# Designing a nanobody against a TetR-family regulator: a walk around the interface

Our target is a transcriptional regulator of the TetR family from Megasphaera.

Target sequence: MTKGEETKEKIIRQAAGLFWAKGYTATGVQDVLTAAGVTKGSFYFYFKSKKDVGFAAADFYETQVLGMMEGFAAREGTWESFIRSVVSVMIEEAEAGHFYGCPFSVLGMEIAFTEPDLAKAFLQGLEKIRALFQKVLLRSGIAEGQAESASRFLMTAYEGYLLQYRLSKDIQWLRSMRDDLAGMKLSASRP

Starting nanobody, numbered straight along the chain: QVQLVESGGGLVQVGGSLRLSCVVSGSFNSNHGTGWYRQAPGKRREMVADISFLYSTKYAGSVKGRFTISRDNAKKTSYLQMNNVKPEDTGVYYCRLFTSDSYWGQGTQVTVSS

Modelled complex:
């Protein structure tokens, strides 16, 4: 990896983490410089604005979160095993002190009315998660005509648990999430 | 199954540097956090540093500013860069994968000499 690529990735990772933990609006460019250990000139060589970094952070979270979920989707044969695996990663991260809720909804909700084009990038991440839920549900035997609505309900519940965790910092919300989403009775087609 | 293999340990002089590596193999992907722990003779195993799959990091107070954890997901590798080492850094360093079953490496010895 080149020195330039390492620097750009470090800026993105540090900015994404600050945005997720303390908020997009609350995070200034100077906070990112300090966290990444880079100069102002180096930052502006790669990014024209904080907003450009915001788009890169959205792409970073999409790549990492969807990559994780797609990996489990490829390996797990049922909705139950898929969603237990996904939420178990969140529990592991929370136990290590590295989990701040859903990065897409946390950031998208904050800026929905002030930075609508950036908020749209986070919303697209949420839609990709919903679409993956639908795909896994179809493979698990849910009827094709019910899979989209079931995926929307599960996505809503998914976000509700993550919101409660972010507000309370109580890991029991994640443990309940794992059991409740995995154990939800969804109508299945008869073979 | 998942296997973790540490390398890079050895003898290092006080004030020197050493880089430890942990390669994760088997059916693992990069969607789990990893950590480094150490155990000195007669002491409990203690956390040194950990890194989430989203690259968030935490450090024990005794190593903050001197040690840096990183990861390369393409290589399935976690690194611990140890700078300005002290005698109290002597011990066996273990890599850990944060899963429900918790996988550990066999450890690599680090000995800091004056």
């Amino acid at each position: 990896m080149t020195k330039g690529e390492e620097t750009k990735e470090k800026i993105i990772r540090q900015a994404a983490g600050l945005f997720w933990a303390k908020g997009y609006t609350a995070t200034g460019v100077q906070d990112v410089l300090t966290a990444a250990g880079v100069t102002k000139g180096s930052f502006y060589f790669y990014f024209k604005s904080k907003k450009d970094v915001g788009f890169a952070a959205a792409d970073f979270y999409e790549t990492q979160v969807l990559g994780m979920m797609e990996g489990f989707a490829a390996r797990e044969g049922t909705w139950e095993s898929f969603i237990r695996s996904v939420v178990s990663v969140m529990i592991e991260e929370a136990e290590a002190g590295h989990f701040y809720g859903c990065p897409f909804s946390v950031l998208g909700m904050e800026i929905a009315f002030t930075e609508p084009d950036l908020a749209k990038a986070f919303l697209q991440g949420l839609e990709k998660i919903r679409a993956l839920f639908q795909k896994v549900l179809l493979r698990s035997g849910i009827a094709e005509g019910q899979a989209e609505s079931a995926s929307r309900f599960l996505m809503t519940a998914y976000e509700g648990y993550l919101l409660q965790y972010r507000l309370s910092k109580d890991i029991q919300w994640l443990r309940s999430m794992r059991d409740d989403l995995a154990g939800m009775k969804l109508s299945a087609s008869r073979p | 199954q998942v296997q973790l293999v540490e390398s890079g340990g050895g003898l290092v002089q006080v004030g020197g540097s050493l880089r430890l590596s942990c390669v994760v193999s088997g059916s693992f992907n990069s969607n789990h956090g990893t950590g480094w722990y150490r155990q000195a003779p007669g002491k409990r195993r203690e956390m040194v540093a950990d890194i989430s799959f989203l690259y968030s990091t935490k450090y024990a107070g005794s190593v903050k500013g001197r040690f840096t954890i990183s990861r390369d997901n393409a290589k399935k590798t976690s690194y611990l860069q140890m700078n300005n080492v002290k005698p109290e850094d002597t011990g066996v360093y273990y890599c850990r994968l944060f899963t429900s079953d918790s996988y550990w490496g066999q450890g690599t010895q680090v000995t800091v000499s004056s």

Every structure and every outcome in this talk was computed by a structure prediction model; nobody has measured binding at the bench.

## The second loop: positions 56 and 52

Trial 1 was p.Ser56Ala, in the nanobody's second binding loop (CDR2). In the starting design, Ser56 hydrogen-bonded to the target's His98 and packed against it. What would you expect from removing that hydroxyl? The edit was favored by the calculation, and it became the baseline. Ala56 sat against the target's Gly17, Trp20 and Tyr100 instead. A likely reason is that a small nonpolar side chain suits this largely aromatic spot better than a polar one.

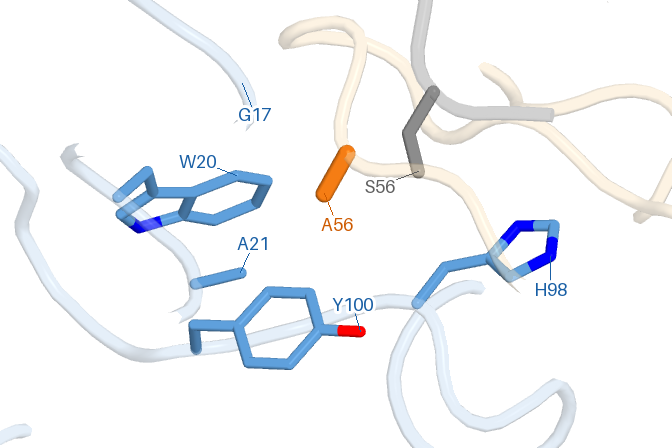
p.Ser56Ala near target residues Gly17, Trp20, Ala21, His98 and Tyr100, with the old side chain in gray, the new one in orange and the target in blue. Dashes in these pictures mark polar contacts in a single prediction; the description keeps to bonds found in a majority of the models.

Trial 2 was p.Ser52Ala, in the same loop. Ser52 packed against the target's His98 in the baseline. Here the edit was strongly disfavored by the calculation, so the baseline stayed put. The model could not place Ala52 with confidence. Losing a polar hydroxyl may matter beside His98, but the contacts alone don't explain so large a drop.

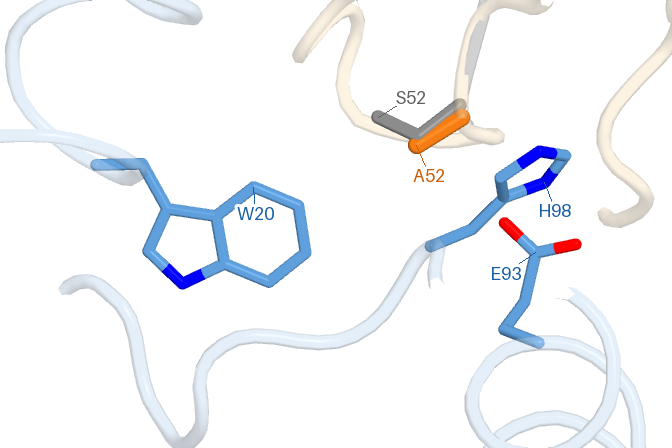
p.Ser52Ala near target residues Trp20, Glu93 and His98.

## The first and third loops: positions 31 and 99

Trial 3 joined two edits, p.Asn31Ser/p.Thr99Tyr, one in the first loop (CDR1) and one in the third (CDR3). Asn31 packed on the target's Met68 and Val89, while Thr99 only grazed Glu92. The calculation neither favored nor disfavored the pair, and the baseline was kept. Ser31 held on to Met68 but not Val89. Tyr99 now packed on Glu92, while the binder's neighboring Ser100 lost its hydrogen bond and packing there. Gains and losses may simply have offset each other.

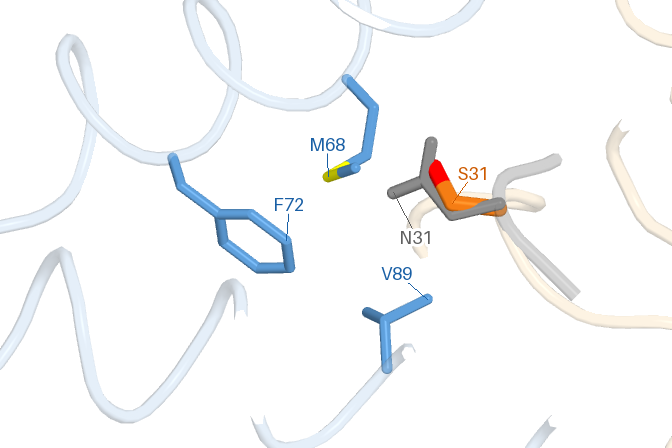
p.Asn31Ser, from the paired edit, near target residues Met68, Phe72 and Val89.

## Facing Met68 and Val89: positions 53 and 32

Trial 4 was p.Phe53His, back in the second loop. Phe53 packed on the target's Gln64, and its backbone hydrogen-bonded to Glu93. This edit was disfavored by the calculation and was not carried forward. On paper, His53 looked busy: it packed on Val89 and Glu93, kept the backbone bond and added a side-chain hydrogen bond to Glu93. Nearby, though, the binder's Leu54 came off Gln64 and Ala56 came off Gly17. Perhaps the smaller, more polar ring filled this partly greasy surface less well.

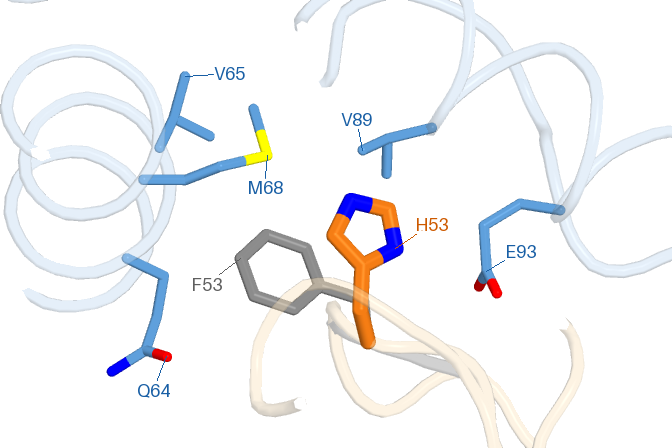
p.Phe53His near target residues Gln64, Val65, Met68, Val89 and Glu93.

Trial 5 was p.His32Phe, in the first loop. His32 hydrogen-bonded to the target's Glu92 and packed on it, so the edit put that bond at stake. It was favored by the calculation and became the new baseline. Phe32 turned up against Met68, Phe72 and Val89, and the binder's Arg96 formed a salt bridge with Glu92. The probable reason is plain: a nonpolar aromatic ring suits a nonpolar patch.

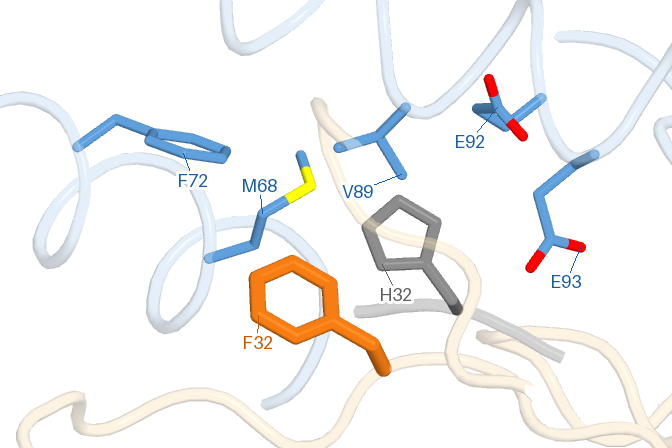
p.His32Phe near target residues Met68, Phe72, Val89, Glu92 and Glu93.

Trial 6 was p.Phe53Tyr. By now Phe53 packed on the target's Gln64, Val65 and Met68, with backbone hydrogen bonds to Gln64 and Glu93. Adding a hydroxyl to the ring was favored by the calculation, and Tyr53 joined the baseline. Both backbone bonds survived, and the side chain packed on Met68 and Glu93. Tyrosine may suit this spot because it keeps a large ring for the methionine while offering some polarity near the glutamate.

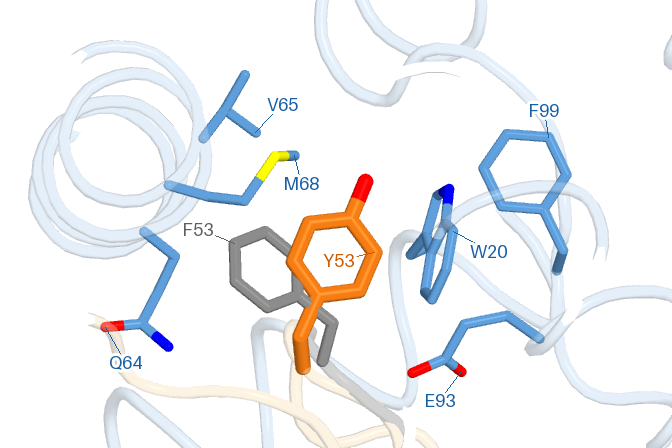
p.Phe53Tyr near target residues Trp20, Gln64, Val65, Met68, Glu93 and Phe99.

## From the middle to the edge: positions 52, 102 and 30

Trial 7 combined p.Ser52Arg/p.Ser102Tyr. Ser52 still packed on the target's His98, and Ser102, in the third loop, hydrogen-bonded to Glu92. Together the edits were strongly disfavored by the calculation, leaving the baseline unchanged. Neither new side chain was placed with confidence. Both are much larger than serine, so crowding is a fair guess, but the trial can't say which edit did the damage.

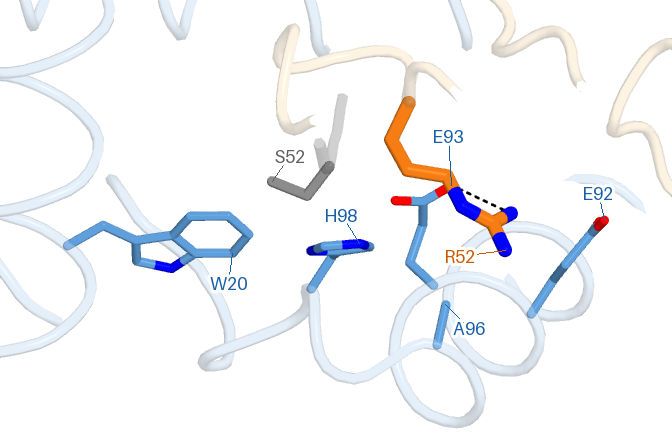
p.Ser52Arg, from the paired edit, near target residues Trp20, Glu92, Glu93, Ala96 and His98.

Trial 8 was p.Ser30Val, in the first loop. Ser30 had no steady contact with the target in the baseline. The calculation was indifferent to the edit, and the baseline stayed as it was. Val30 found no steady contact either, which probably explains why the swap mattered so little.

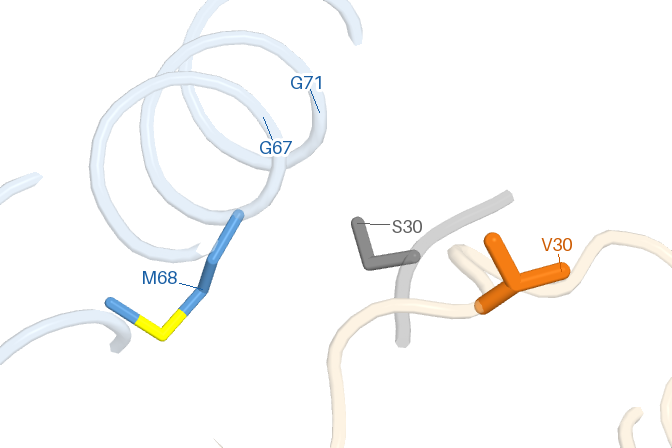
p.Ser30Val near target residues Gly67, Met68 and Gly71.

## The third loop beside Phe72 and Arg75: positions 99 and 100

Trial 9 paired p.Thr99Glu/p.Ser100Ala. Thr99 brushed the target's Ser88, Val89 and Glu92, while Ser100 packed on Phe72 and Ser85. As a pair, the edits were favored by the calculation, and both entered the baseline. Glu99 made a salt bridge with Arg75 and packed on Phe72; Ala100 kept the same two neighbors as Ser100. The binder's Phe28 also settled on Gly71 and Phe72. Opposite charges at Glu99 and Arg75 offer a likely reason, though the trial doesn't separate the two edits.

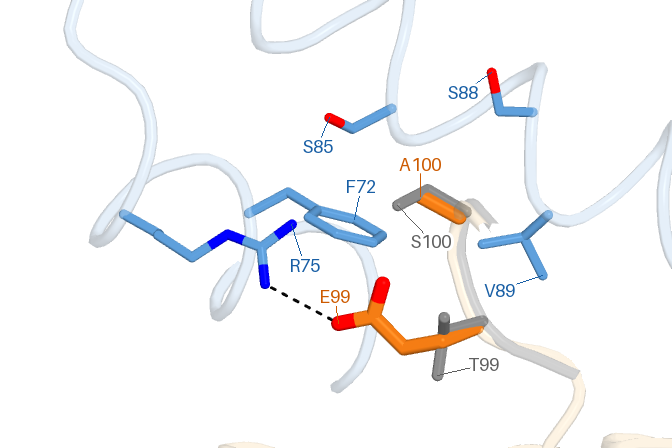
p.Thr99Glu/p.Ser100Ala near target residues Phe72, Arg75, Ser85, Ser88 and Val89.

## Two nonpolar contacts: positions 56 and 28

Trial 10 was p.Ala56Val, returning to the site of the first trial. Ala56 packed on the target's Trp20 and Tyr100. Would a little more grease help? The edit was disfavored by the calculation, and Ala56 remained. Val56 actually touched more, packing on Gly17, Trp20 and Tyr100. Meanwhile, the binder's Lys58 lost its hydrogen bond to the backbone of Ala96. The extra bulk may have been a tight fit that disturbed its surroundings.

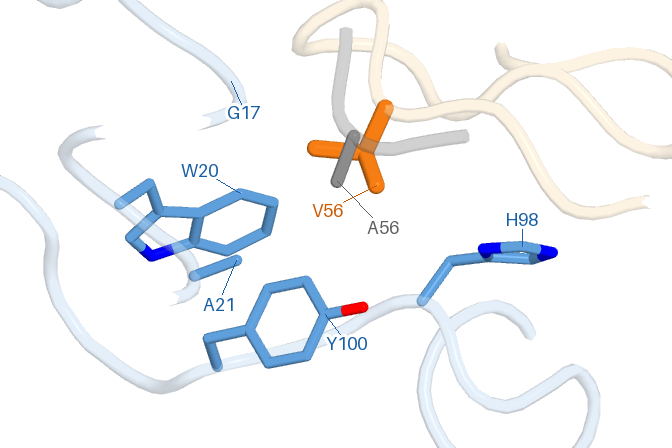
p.Ala56Val near target residues Gly17, Trp20, Ala21, His98 and Tyr100.

Trial 11 was p.Phe28Asn, in the first loop. Phe28 packed on the target's Gly71, Phe72 and Arg75. Even so, the calculation called it level, and the baseline kept Phe28. Asn28 had no steady contact, but Ser30 gained a backbone hydrogen bond to Gln64, and Asn31 packed on Gly67 and Met68. Those new contacts may have made up for the missing ring.

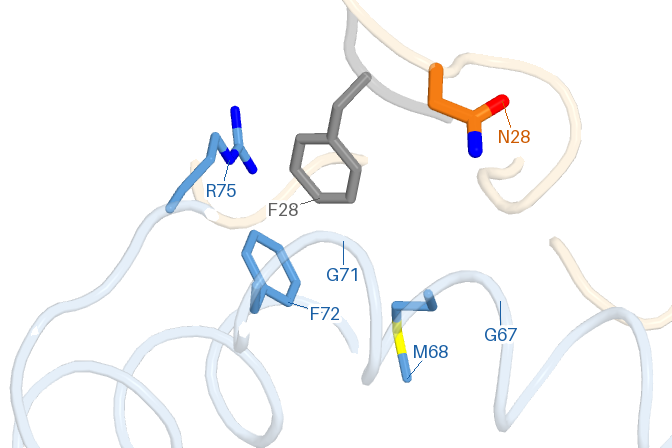
p.Phe28Asn near target residues Gly67, Met68, Gly71, Phe72 and Arg75.

## Along the second loop: positions 52, 55 and 53

Trial 12 was p.Ser52Arg/p.Tyr55Arg. Ser52 packed on the target's His98, and Tyr55 on Arg13 and Phe60. The pair was strongly disfavored by the calculation and was dropped. Yet Arg52 formed a salt bridge with Glu93, and Arg55 hydrogen-bonded to His98. What disappeared was Tyr55's contact with Arg13 and Phe60, along with Phe28's packing. An aromatic side chain probably suits Phe60 better than a charged one, but the two edits can't be told apart here.

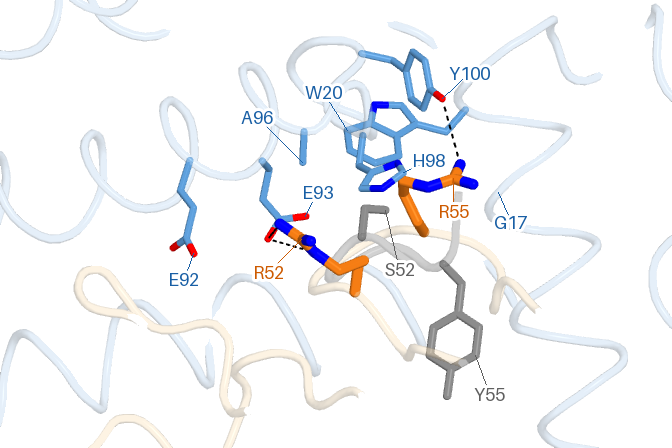
p.Ser52Arg/p.Tyr55Arg near target residues Gly17, Trp20, Glu92, Glu93, Ala96, His98 and Tyr100.

Trial 13 was p.Ser52Leu/p.Tyr53Phe. Ser52 packed on the target's His98; Tyr53 packed on Met68 and Glu93, with backbone hydrogen bonds to Gln64 and Glu93. Again the verdict was strongly disfavored by the calculation, and the baseline held. Neither replacement was placed with confidence. Leucine's nonpolar bulk may sit poorly beside His98, though the share owed to each edit is unknown.

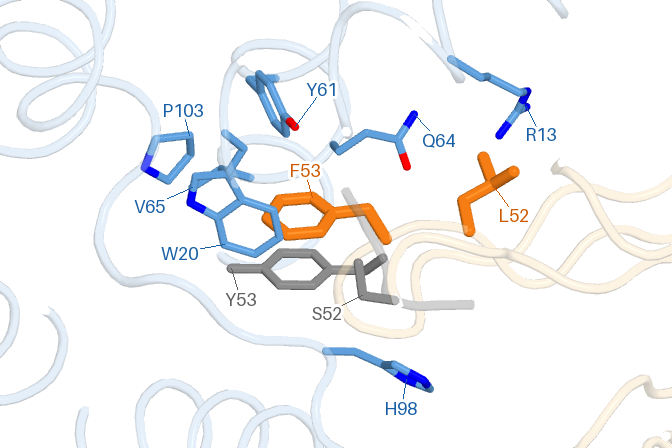
p.Ser52Leu/p.Tyr53Phe near target residues Arg13, Trp20, Tyr61, Gln64, Val65, His98 and Pro103.

Trial 14 was p.Ser52Gly, a single edit that stripped the side chain from Ser52 and its packing on the target's His98. It was disfavored by the calculation, so Ser52 stayed. Gly52 only skimmed Glu93 and His98. New contacts by the binder's Asn29 and Leu54 evidently did not compensate. The simplest reading is that a side chain, even a small one, is useful here.

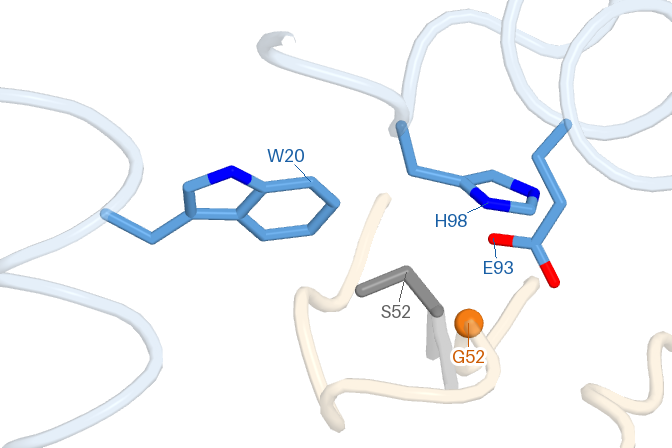
p.Ser52Gly near target residues Trp20, Glu93 and His98.

## Beside Glu92 and Glu93: positions 53, 102, 101 and 33

Trial 15 was p.Tyr53Val/p.Ser102Lys. Tyr53 had its packing on the target's Met68 and Glu93 and its two backbone bonds; Ser102 hydrogen-bonded to Glu92. The calculation strongly disfavored the combination, and neither edit was kept. Val53 retained only the backbone bond to Gln64, while Lys102 packed on Glu92. The binder's Asp50 also lost its hydrogen bond to His98. Losing the aromatic ring at position 53 may be part of the reason, but the edits came together.

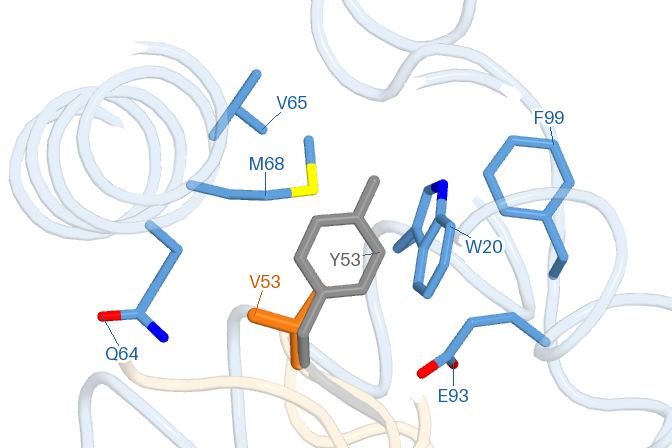
p.Tyr53Val, from the paired edit, near target residues Trp20, Gln64, Val65, Met68, Glu93 and Phe99.

Trial 16 was p.Asp101Lys, in the third loop. Asp101 sat close to the target's Glu92, negative beside negative. Reversing its charge left the calculation neutral, and the baseline stood. Lys101 hardly met Glu92, which may be why the better-matched charge brought no clear benefit.

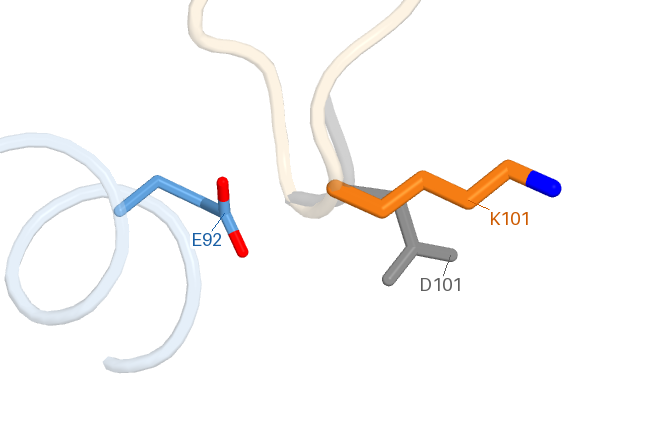
p.Asp101Lys near target residue Glu92.

Trial 17 was p.Gly33Asp, in the first loop, where Gly33 just grazed the target's Glu93. The edit was strongly disfavored by the calculation and was not adopted. Asp33 could not be placed with confidence. A negative charge introduced near Glu93 is a plausible culprit.

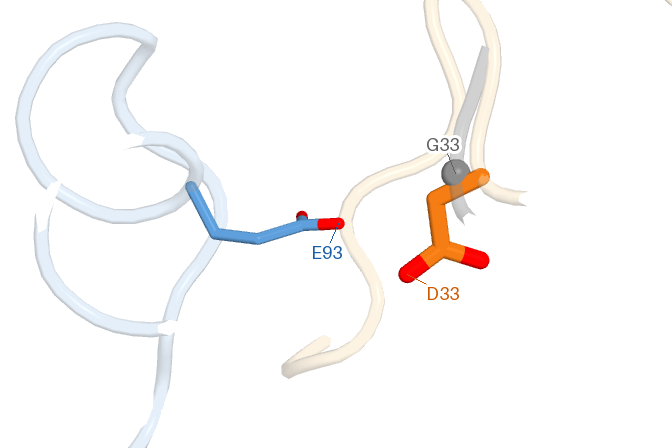
p.Gly33Asp, laid onto the earlier design's pose, near target residue Glu93.

## The design we ended with

The overall best was the baseline set in trial 9, carrying p.His32Phe/p.Phe53Tyr/p.Ser56Ala/p.Thr99Glu/p.Ser100Ala. It was strongly favored by the calculation over the starting nanobody, and its interface was predicted with confidence.

Final sequence: QVQLVESGGGLVQVGGSLRLSCVVSGSFNSNFGTGWYRQAPGKRREMVADISYLYATKYAGSVKGRFTISRDNAKKTSYLQMNNVKPEDTGVYYCRLFEADSYWGQGTQVTVSS

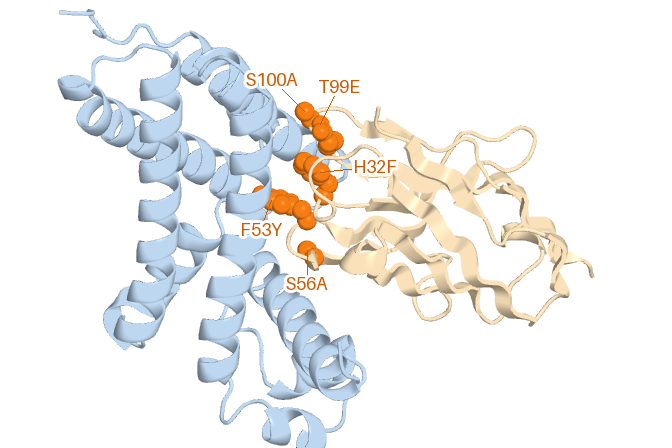
The whole final complex, with the target in pale blue, the binder in pale orange and the side chains that differ from the start as orange spheres.

## What this target wants from a binder

The predictions favor an aromatic, nonpolar side chain at position 32, against the target's Met68, Phe72 and Val89. At position 53 they favor tyrosine: phenylalanine did less well, and histidine less well still. Valine there fared badly too, but only alongside another edit. Position 56 wants something small and nonpolar beside Trp20 and Tyr100; serine and valine were both less favored than alanine.

Position 52 should stay serine, next to His98. Alanine and glycine each lost ground alone, while arginine and leucine failed only in company. Keep Tyr55 on Arg13 and Phe60, and Ser102 on Glu92, with the caution that neither was tested alone. Glutamate at 99, facing Arg75, looks useful, but it arrived together with Ala100.

Positions 28, 30 and 101 tolerated the single edits tried, so they offer some freedom. Avoid adding negative charge at 33, near Glu93, and don't judge an edit by its new contacts alone: several disfavored ones gained a hydrogen bond or a salt bridge.